The target is a bacterial sporulation protein.

Target sequence: MHNPTGFIDPLGLAGCSLTKVNARDHDYVLKLTGSVYPQTFRHIDEAIKAGHPYIVTIQRETAKLNRKLSLKDVKTKKGADRDEWPMAMFKEGGHGASVRYIDPSDNRGAGSSIGKILSELPDGTKIRVEVLW

Starting minibinder sequence: VSAREEMREDIARFLATGEPPEDFVDVIRALRRNSRGLSEAEARARIRRAFEPIAARFGGGLDELVEAMYRAIRR

All structures here are predictions, and every effect on binding is computed from the modelled interface rather than measured.

## Candidate 1: Ile11 to Met, Phe24 to Met

The binder's Ile11, in helix 1, has no consistent contact with the target, while Phe24, in helix 2, rests against target Leu65. With both changed to Met, computed binding goes down sharply. The variant cannot be placed reliably on the target, so there are no new contacts to interpret. Flexible methionines may support the fold or interface less well, but neither can be singled out.

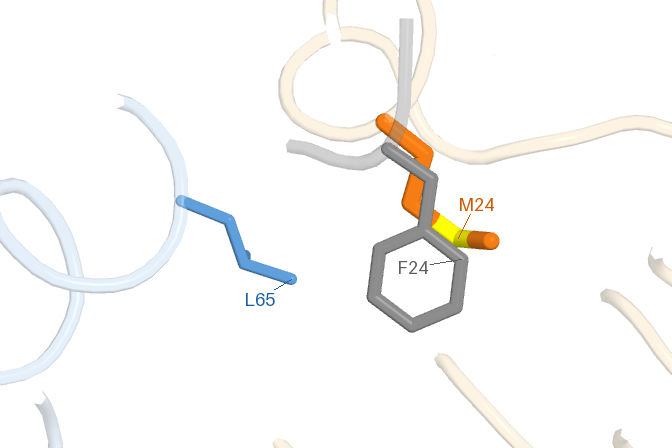
Phe24 to Met beside target Leu65, overlaid on the earlier pose, with the old side chain gray, the new one orange and the target residue blue. These views use one predicted model apiece and draw its polar contacts as dashes; the text goes by what most predictions agree on, which may be fewer bonds.

## Candidate 2: Arg46 to Tyr, Ile54 to Phe

Two residues in binder helix 3 become aromatic: Arg46, which forms a salt bridge with target Glu61, and Ile54, which touches target Leu65. The calculation strongly disfavors the pair and yields no dependable arrangement of the complex. Tyr cannot supply the positive charge, and Phe may be too bulky, so either could be responsible.

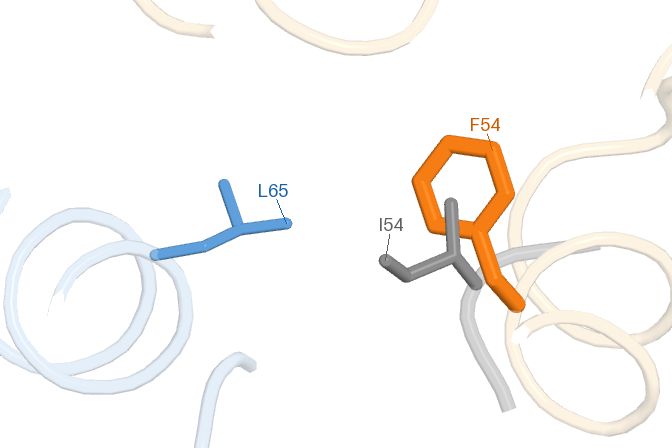
Ile54 to Phe near target Leu65, superimposed on the earlier pose.

## Candidate 3: Met7 to Trp, Leu31 to Arg

Met7 in binder helix 1 grazes target Leu69, and Leu31 in helix 2 lies against target Glu61. Substituting Trp and Arg is heavily disfavored, and the binder's position on the target becomes uncertain. A large ring or a new charge could each disturb the way the helices fit together.

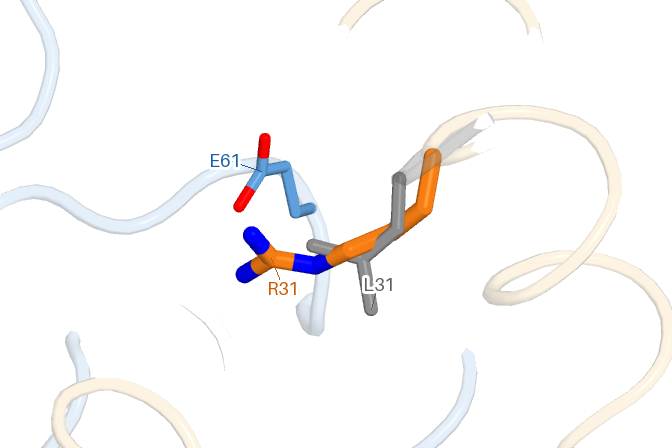
Leu31 to Arg near target Glu61, superimposed on the earlier pose.

## Candidate 4: Ala50 to Val

Ala50, in binder helix 3, makes only faint contact with target Gln59 and Thr62. With Val there, computed binding is essentially unchanged. Val50 leans on Gln59 and forms a backbone hydrogen bond to it, but added contact need not bring a net gain. The starting sequence remains the working design.

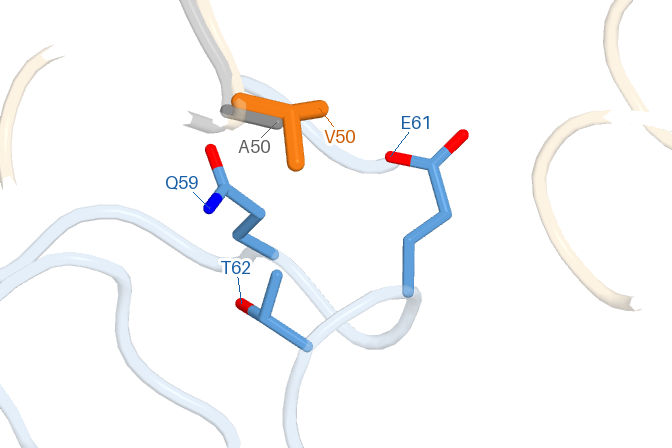
Ala50 to Val with target Gln59, Glu61 and Thr62.

## Candidate 5: Pro53 to Phe

Pro53 sits in binder helix 3 against target Lys91. Its replacement by Phe is favored by the calculation, and this becomes the working design.

Phe53 reaches both Lys91 and Glu92 of the target. Elsewhere, binder Arg4 meets target His95, binder Glu52 settles against Lys91, and binder Arg57 trades its His95 contact for a hydrogen bond to the backbone of target Gly93. Proline lacks the amide hydrogen used in helical hydrogen bonds, so removing it may matter as much as adding the ring.

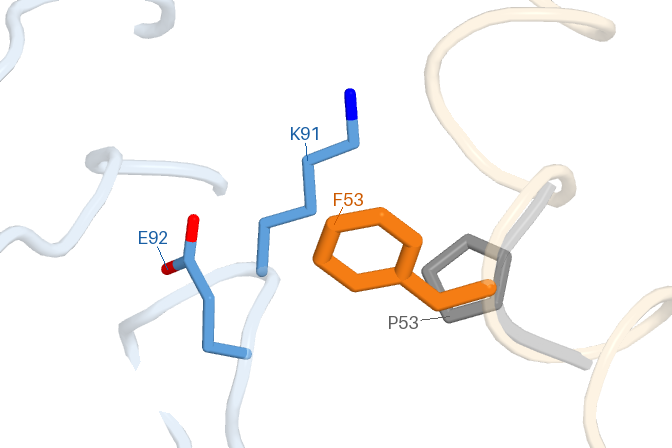
Pro53 to Phe with target Lys91 and Glu92.

## Candidate 6: Phe24 to Tyr, Ala30 to Gly

In binder helix 2, Phe24 contacts target Leu65 and Ala30 contacts target Glu61. When they become Tyr and Gly, computed binding goes down. Tyr24 still meets Leu65, but Gly30 hardly reaches Glu61, and despite gains elsewhere, binder Phe58 loses target Leu69 and His95. Glycine may loosen the helix, or the tyrosine hydroxyl may suit its nonpolar surroundings poorly.

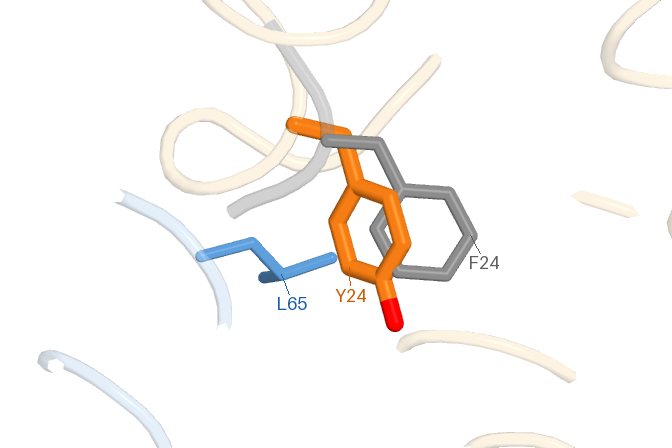
Phe24 to Tyr with target Leu65.

## Candidate 7: Ala50 to Val, Phe53 to Glu

In binder helix 3, Ala50 now makes a backbone hydrogen bond to target Gln59, and Phe53 lies across target Lys91 and Glu92. Computed binding goes up with Val and Glu in their places, and both are carried forward.

Val50 keeps the hydrogen bond and adds packing against Gln59, while Glu53 stays against Lys91. Binder Asp23 and Val27 gain contact with target Leu65, though binder Ile54 loses it. An acid beside a lysine is plausibly helpful, and Val50 alone was neutral earlier, but the background has changed, so the credit belongs to the pair.

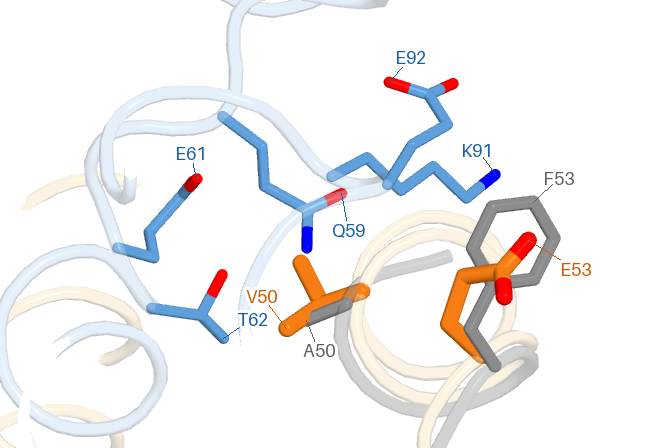
Ala50 to Val and Phe53 to Glu with target Gln59, Glu61, Thr62, Lys91 and Glu92.

## Candidate 8: Arg57 to Gln

From binder helix 3, Arg57 hydrogen-bonds to the backbone of a target loop at Glu92, Gly93 and His95. Gln is strongly disfavored here. It merely brushes His95, and the hydrogen bonds disappear. Arginine's length and broad guanidinium group probably let it engage the loop in a way that a shorter, neutral amide cannot.

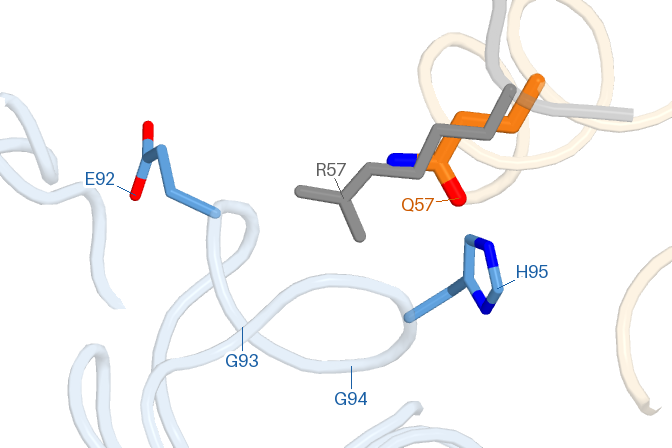
Arg57 to Gln with target Glu92, Gly93, Gly94 and His95.

## Candidate 9: Met7 to Lys

Met7, in binder helix 1, lightly touches target Leu65 and Leu69. Changing it to Lys lowers computed binding. Lys7 skims only Leu69, binder Asp23 loses its salt bridge with target Lys68, and binder Val27 leaves Leu65. A positive charge is probably unwelcome beside these leucines, on a target helix already rich in lysine.

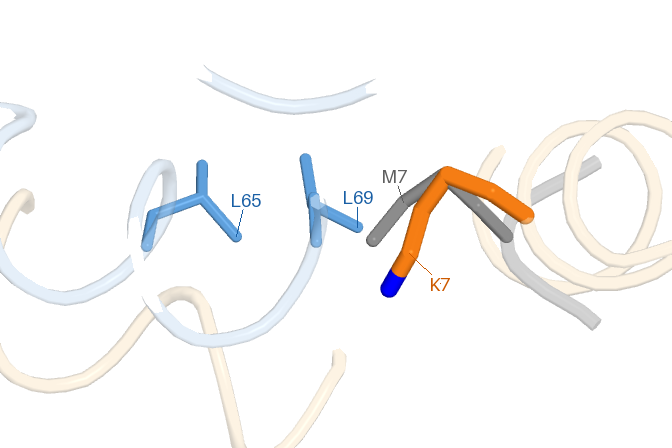
Met7 to Lys with target Leu65 and Leu69.

## Candidate 10: Asp23 to His, Arg46 to Lys

Asp23 in binder helix 2 touches target Leu65 and forms a salt bridge with target Lys68, while Arg46 in helix 3 pairs with target Glu61. The calculation disfavors the double substitution by a wide margin. His23 retains Leu65 but loses Lys68, whereas Lys46 preserves the bridge to Glu61. The missing charge pair is the more visible explanation, although neither substitution is tested alone.

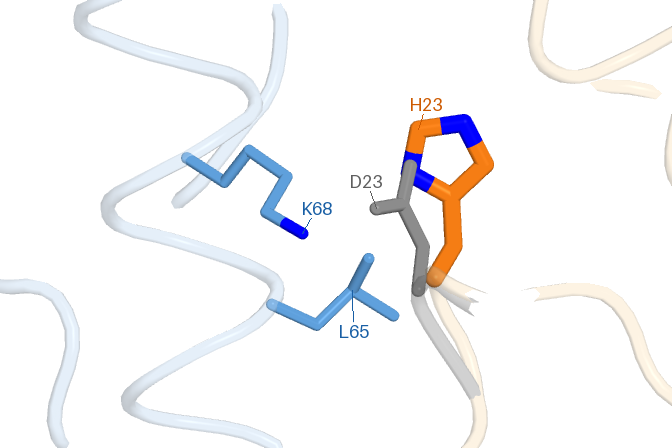
Asp23 to His with target Leu65 and Lys68.

## Candidate 11: Glu6 to Ile

Glu6, in binder helix 1, forms a salt bridge with target Lys72. Computed binding goes down when Ile takes its place. The new side chain scarcely meets Lys72, and binder Asp23 slips off target Leu65. The likely cost is the loss of a negative partner for the lysine.

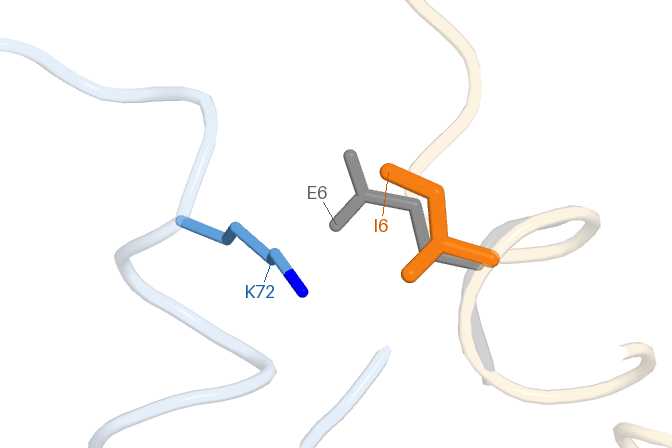
Glu6 to Ile with target Lys72.

## Candidate 12: Val50 to Ile

Val50, in binder helix 3, meets target Gln59 through packing and a backbone hydrogen bond. Ile adds one carbon, and computed binding falls steeply. Ile50 keeps both interactions and also reaches target Glu61, but binder Asp23 and Val27 lose target Leu65. The extra bulk may shift the binder enough to spoil the fit of helix 2.

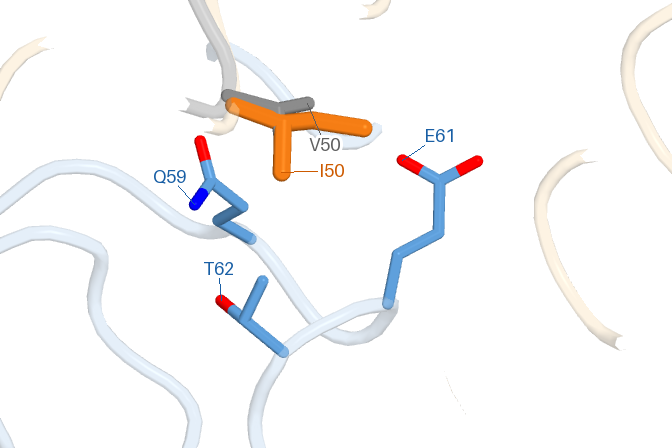
Val50 to Ile with target Gln59, Glu61 and Thr62.

## Candidate 13: Arg57 to Ser

Ser replaces the binder's helix 3 arginine that bonds to the backbone of target Glu92, Gly93 and His95. The result is a large drop in computed binding. Ser57 makes no lasting contact, and binder Glu53 now lies near the like charge of target Glu92. As with Gln, reach and hydrogen bonding seem to be lacking, and arginine may also help offset the neighboring acids.

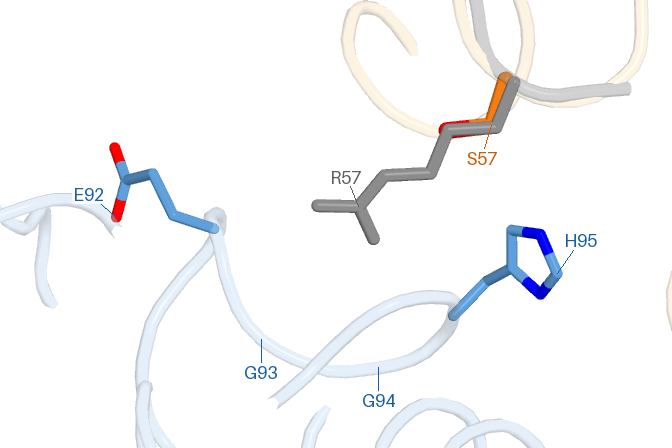
Arg57 to Ser with the target loop from Glu92 to His95.

## Candidate 14: Arg49 to Tyr

Arg49, in binder helix 3, makes a backbone hydrogen bond to target Lys91. The calculation strongly disfavors Tyr at this position. The hydrogen bond survives, so the local contacts do not explain the result. Binder Asp23 and Val27 both lose target Leu65, which hints at a wider shift.

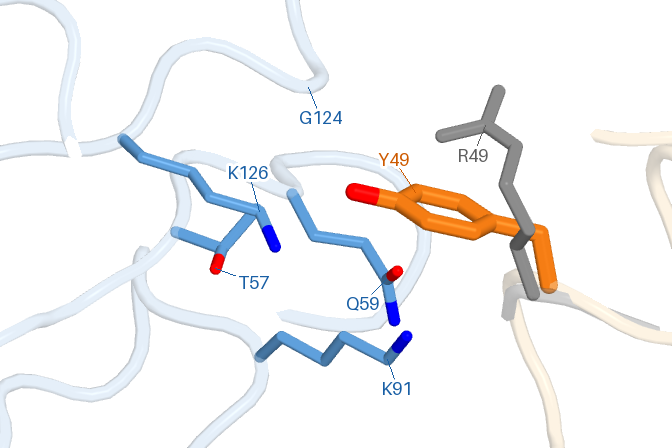
Arg49 to Tyr with target Thr57, Gln59, Lys91, Gly124 and Lys126.

## Candidate 15: Leu31 to Val, Arg49 to Lys

Leu31 in binder helix 2 now only grazes target Glu61, and Arg49 in helix 3 has its backbone bond to target Lys91. With Val and Lys substituted, computed binding goes far down. Both contacts persist, while binder Asp23 and Val27 again part from target Leu65. The cause is unclear, but keeping a residue's chemical class evidently does not guarantee the same fit.

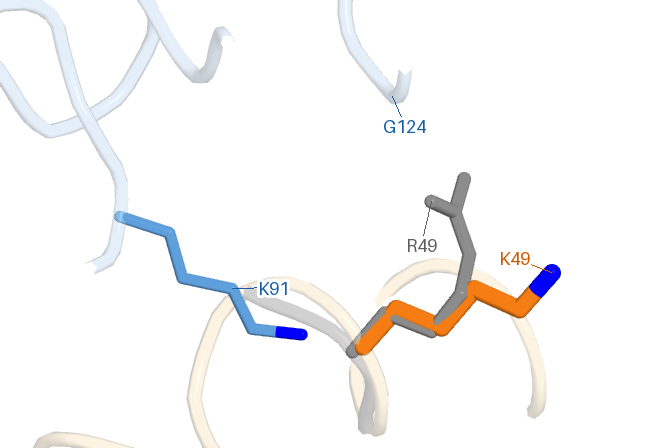
Arg49 to Lys with target Lys91 and Gly124.

## Candidate 16: Leu31 to Arg

This time Arg alone replaces Leu31, the binder helix 2 residue in marginal contact with target Glu61. It is heavily disfavored by the calculation. Arg31 lies against Glu61 and forms a salt bridge with it, while binder Asp26 loses contact with target Lys64. Leucine may support the binder's own helical packing, a role for which the new bridge would not compensate.

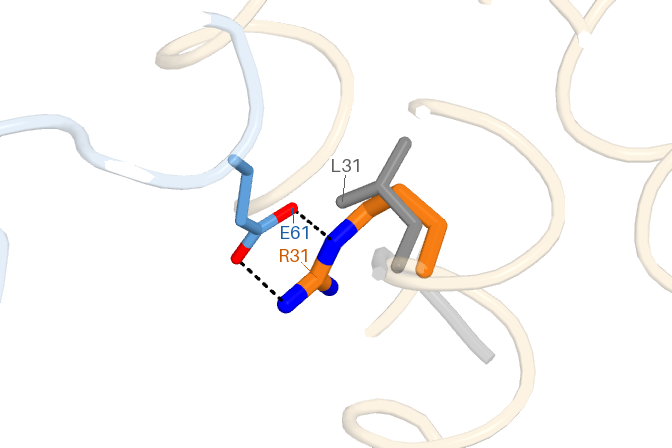
Leu31 to Arg with target Glu61.

## Candidate 17: Phe58 to Val

Phe58, in binder helix 3, rests on target Leu69 and His95. With Val in its place, computed binding goes up, and the substitution joins the working design.

Val58 keeps Leu69 and gives up His95. Binder helix 1 engages the target more fully: Ala3 makes a backbone hydrogen bond to target Asp73, Glu6 bridges to target Lys68, and Met7 presses on target Leu65. Helix 2 loses some contact, but the smaller hydrophobic residue may let the binder seat better overall.

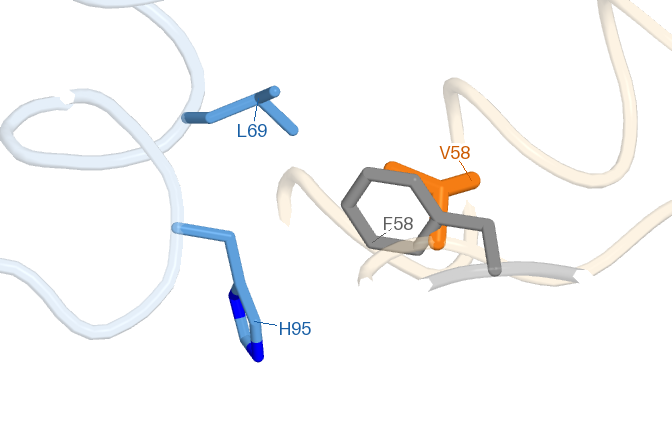
Phe58 to Val with target Leu69 and His95.

## Candidate 18: Ala30 to Asn

Ala30, in binder helix 2, sits against target Glu61. Asn sends computed binding sharply down. It adds a hydrogen bond to the Glu61 backbone, yet binder Val27 loses Glu61, binder Glu6 loses its bridge to target Lys68, and binder Met7 comes away from target Leu65. Accommodating the larger side chain seems to cost more than the new bond returns.

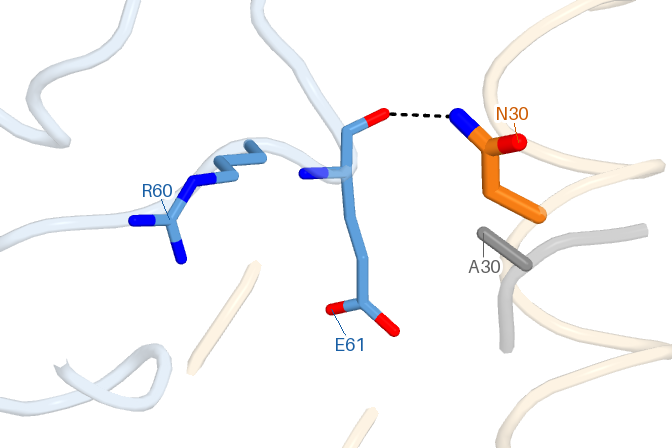
Ala30 to Asn with target Arg60 and Glu61.

## Candidate 19: Phe24 to Leu, Glu53 to Asp

Phe24 in binder helix 2 contacts target Leu65, and Glu53 in helix 3 contacts target Lys91. Shortening them to Leu and Asp is strongly disfavored. Leu24 hardly reaches Leu65, while Asp53 keeps Lys91 but sits near the negative charge of target Glu92. Binder Glu6 and Met7 also lose their recently gained contacts. Thinner hydrophobic packing and charge repulsion may both contribute.

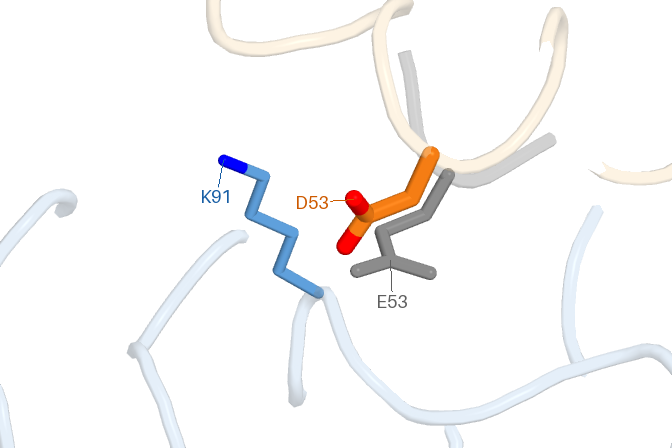
Glu53 to Asp with target Lys91.

## What the target wants

The best design overall is candidate 17, which the calculation strongly favors over the start. It carries Ala50 to Val, Pro53 to Glu (by way of Phe) and Phe58 to Val, all in helix 3.

Final sequence: VSAREEMREDIARFLATGEPPEDFVDVIRALRRNSRGLSEAEARARIRRVFEEIAARVGGGLDELVEAMYRAIRR

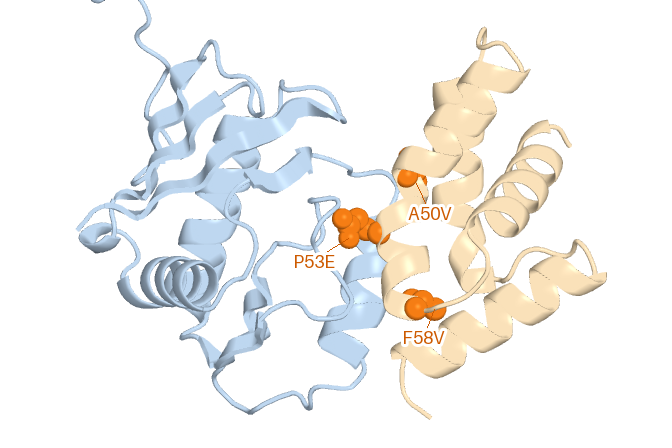
The final complex, with the target pale blue, the binder pale orange and the side chains that differ from the start shown as orange spheres.

The predictions favor a hydrophobic center over target Leu65 and Leu69, supplied by binder Met7, Phe24, Val27, Phe51, Ile54 and Val58. Size appears to matter: Val is preferred to Phe at position 58, whereas every candidate replacing Phe24 is disfavored, though always alongside another substitution.

Around this center, the favored design offers complementary charges. Binder Glu6, Asp23 and Asp26 face the target's Lys64, Lys68 and Lys72, binder Glu52 and Glu53 meet target Lys91, and binder Arg46 pairs with target Glu61. The calculation strongly prefers Arg at binder position 57, where it bonds to the target loop's backbone. It also favors keeping binder Leu31 and Arg49, for less evident reasons.

Near target Gln59 and Glu61, the predictions favor compact side chains, with Ala at binder position 30 and Val or Ala at 50. They argue against extra bulk at those positions, positive charge at 7 or 31, shorter side chains at 57, and removing the acids that face the target's lysines.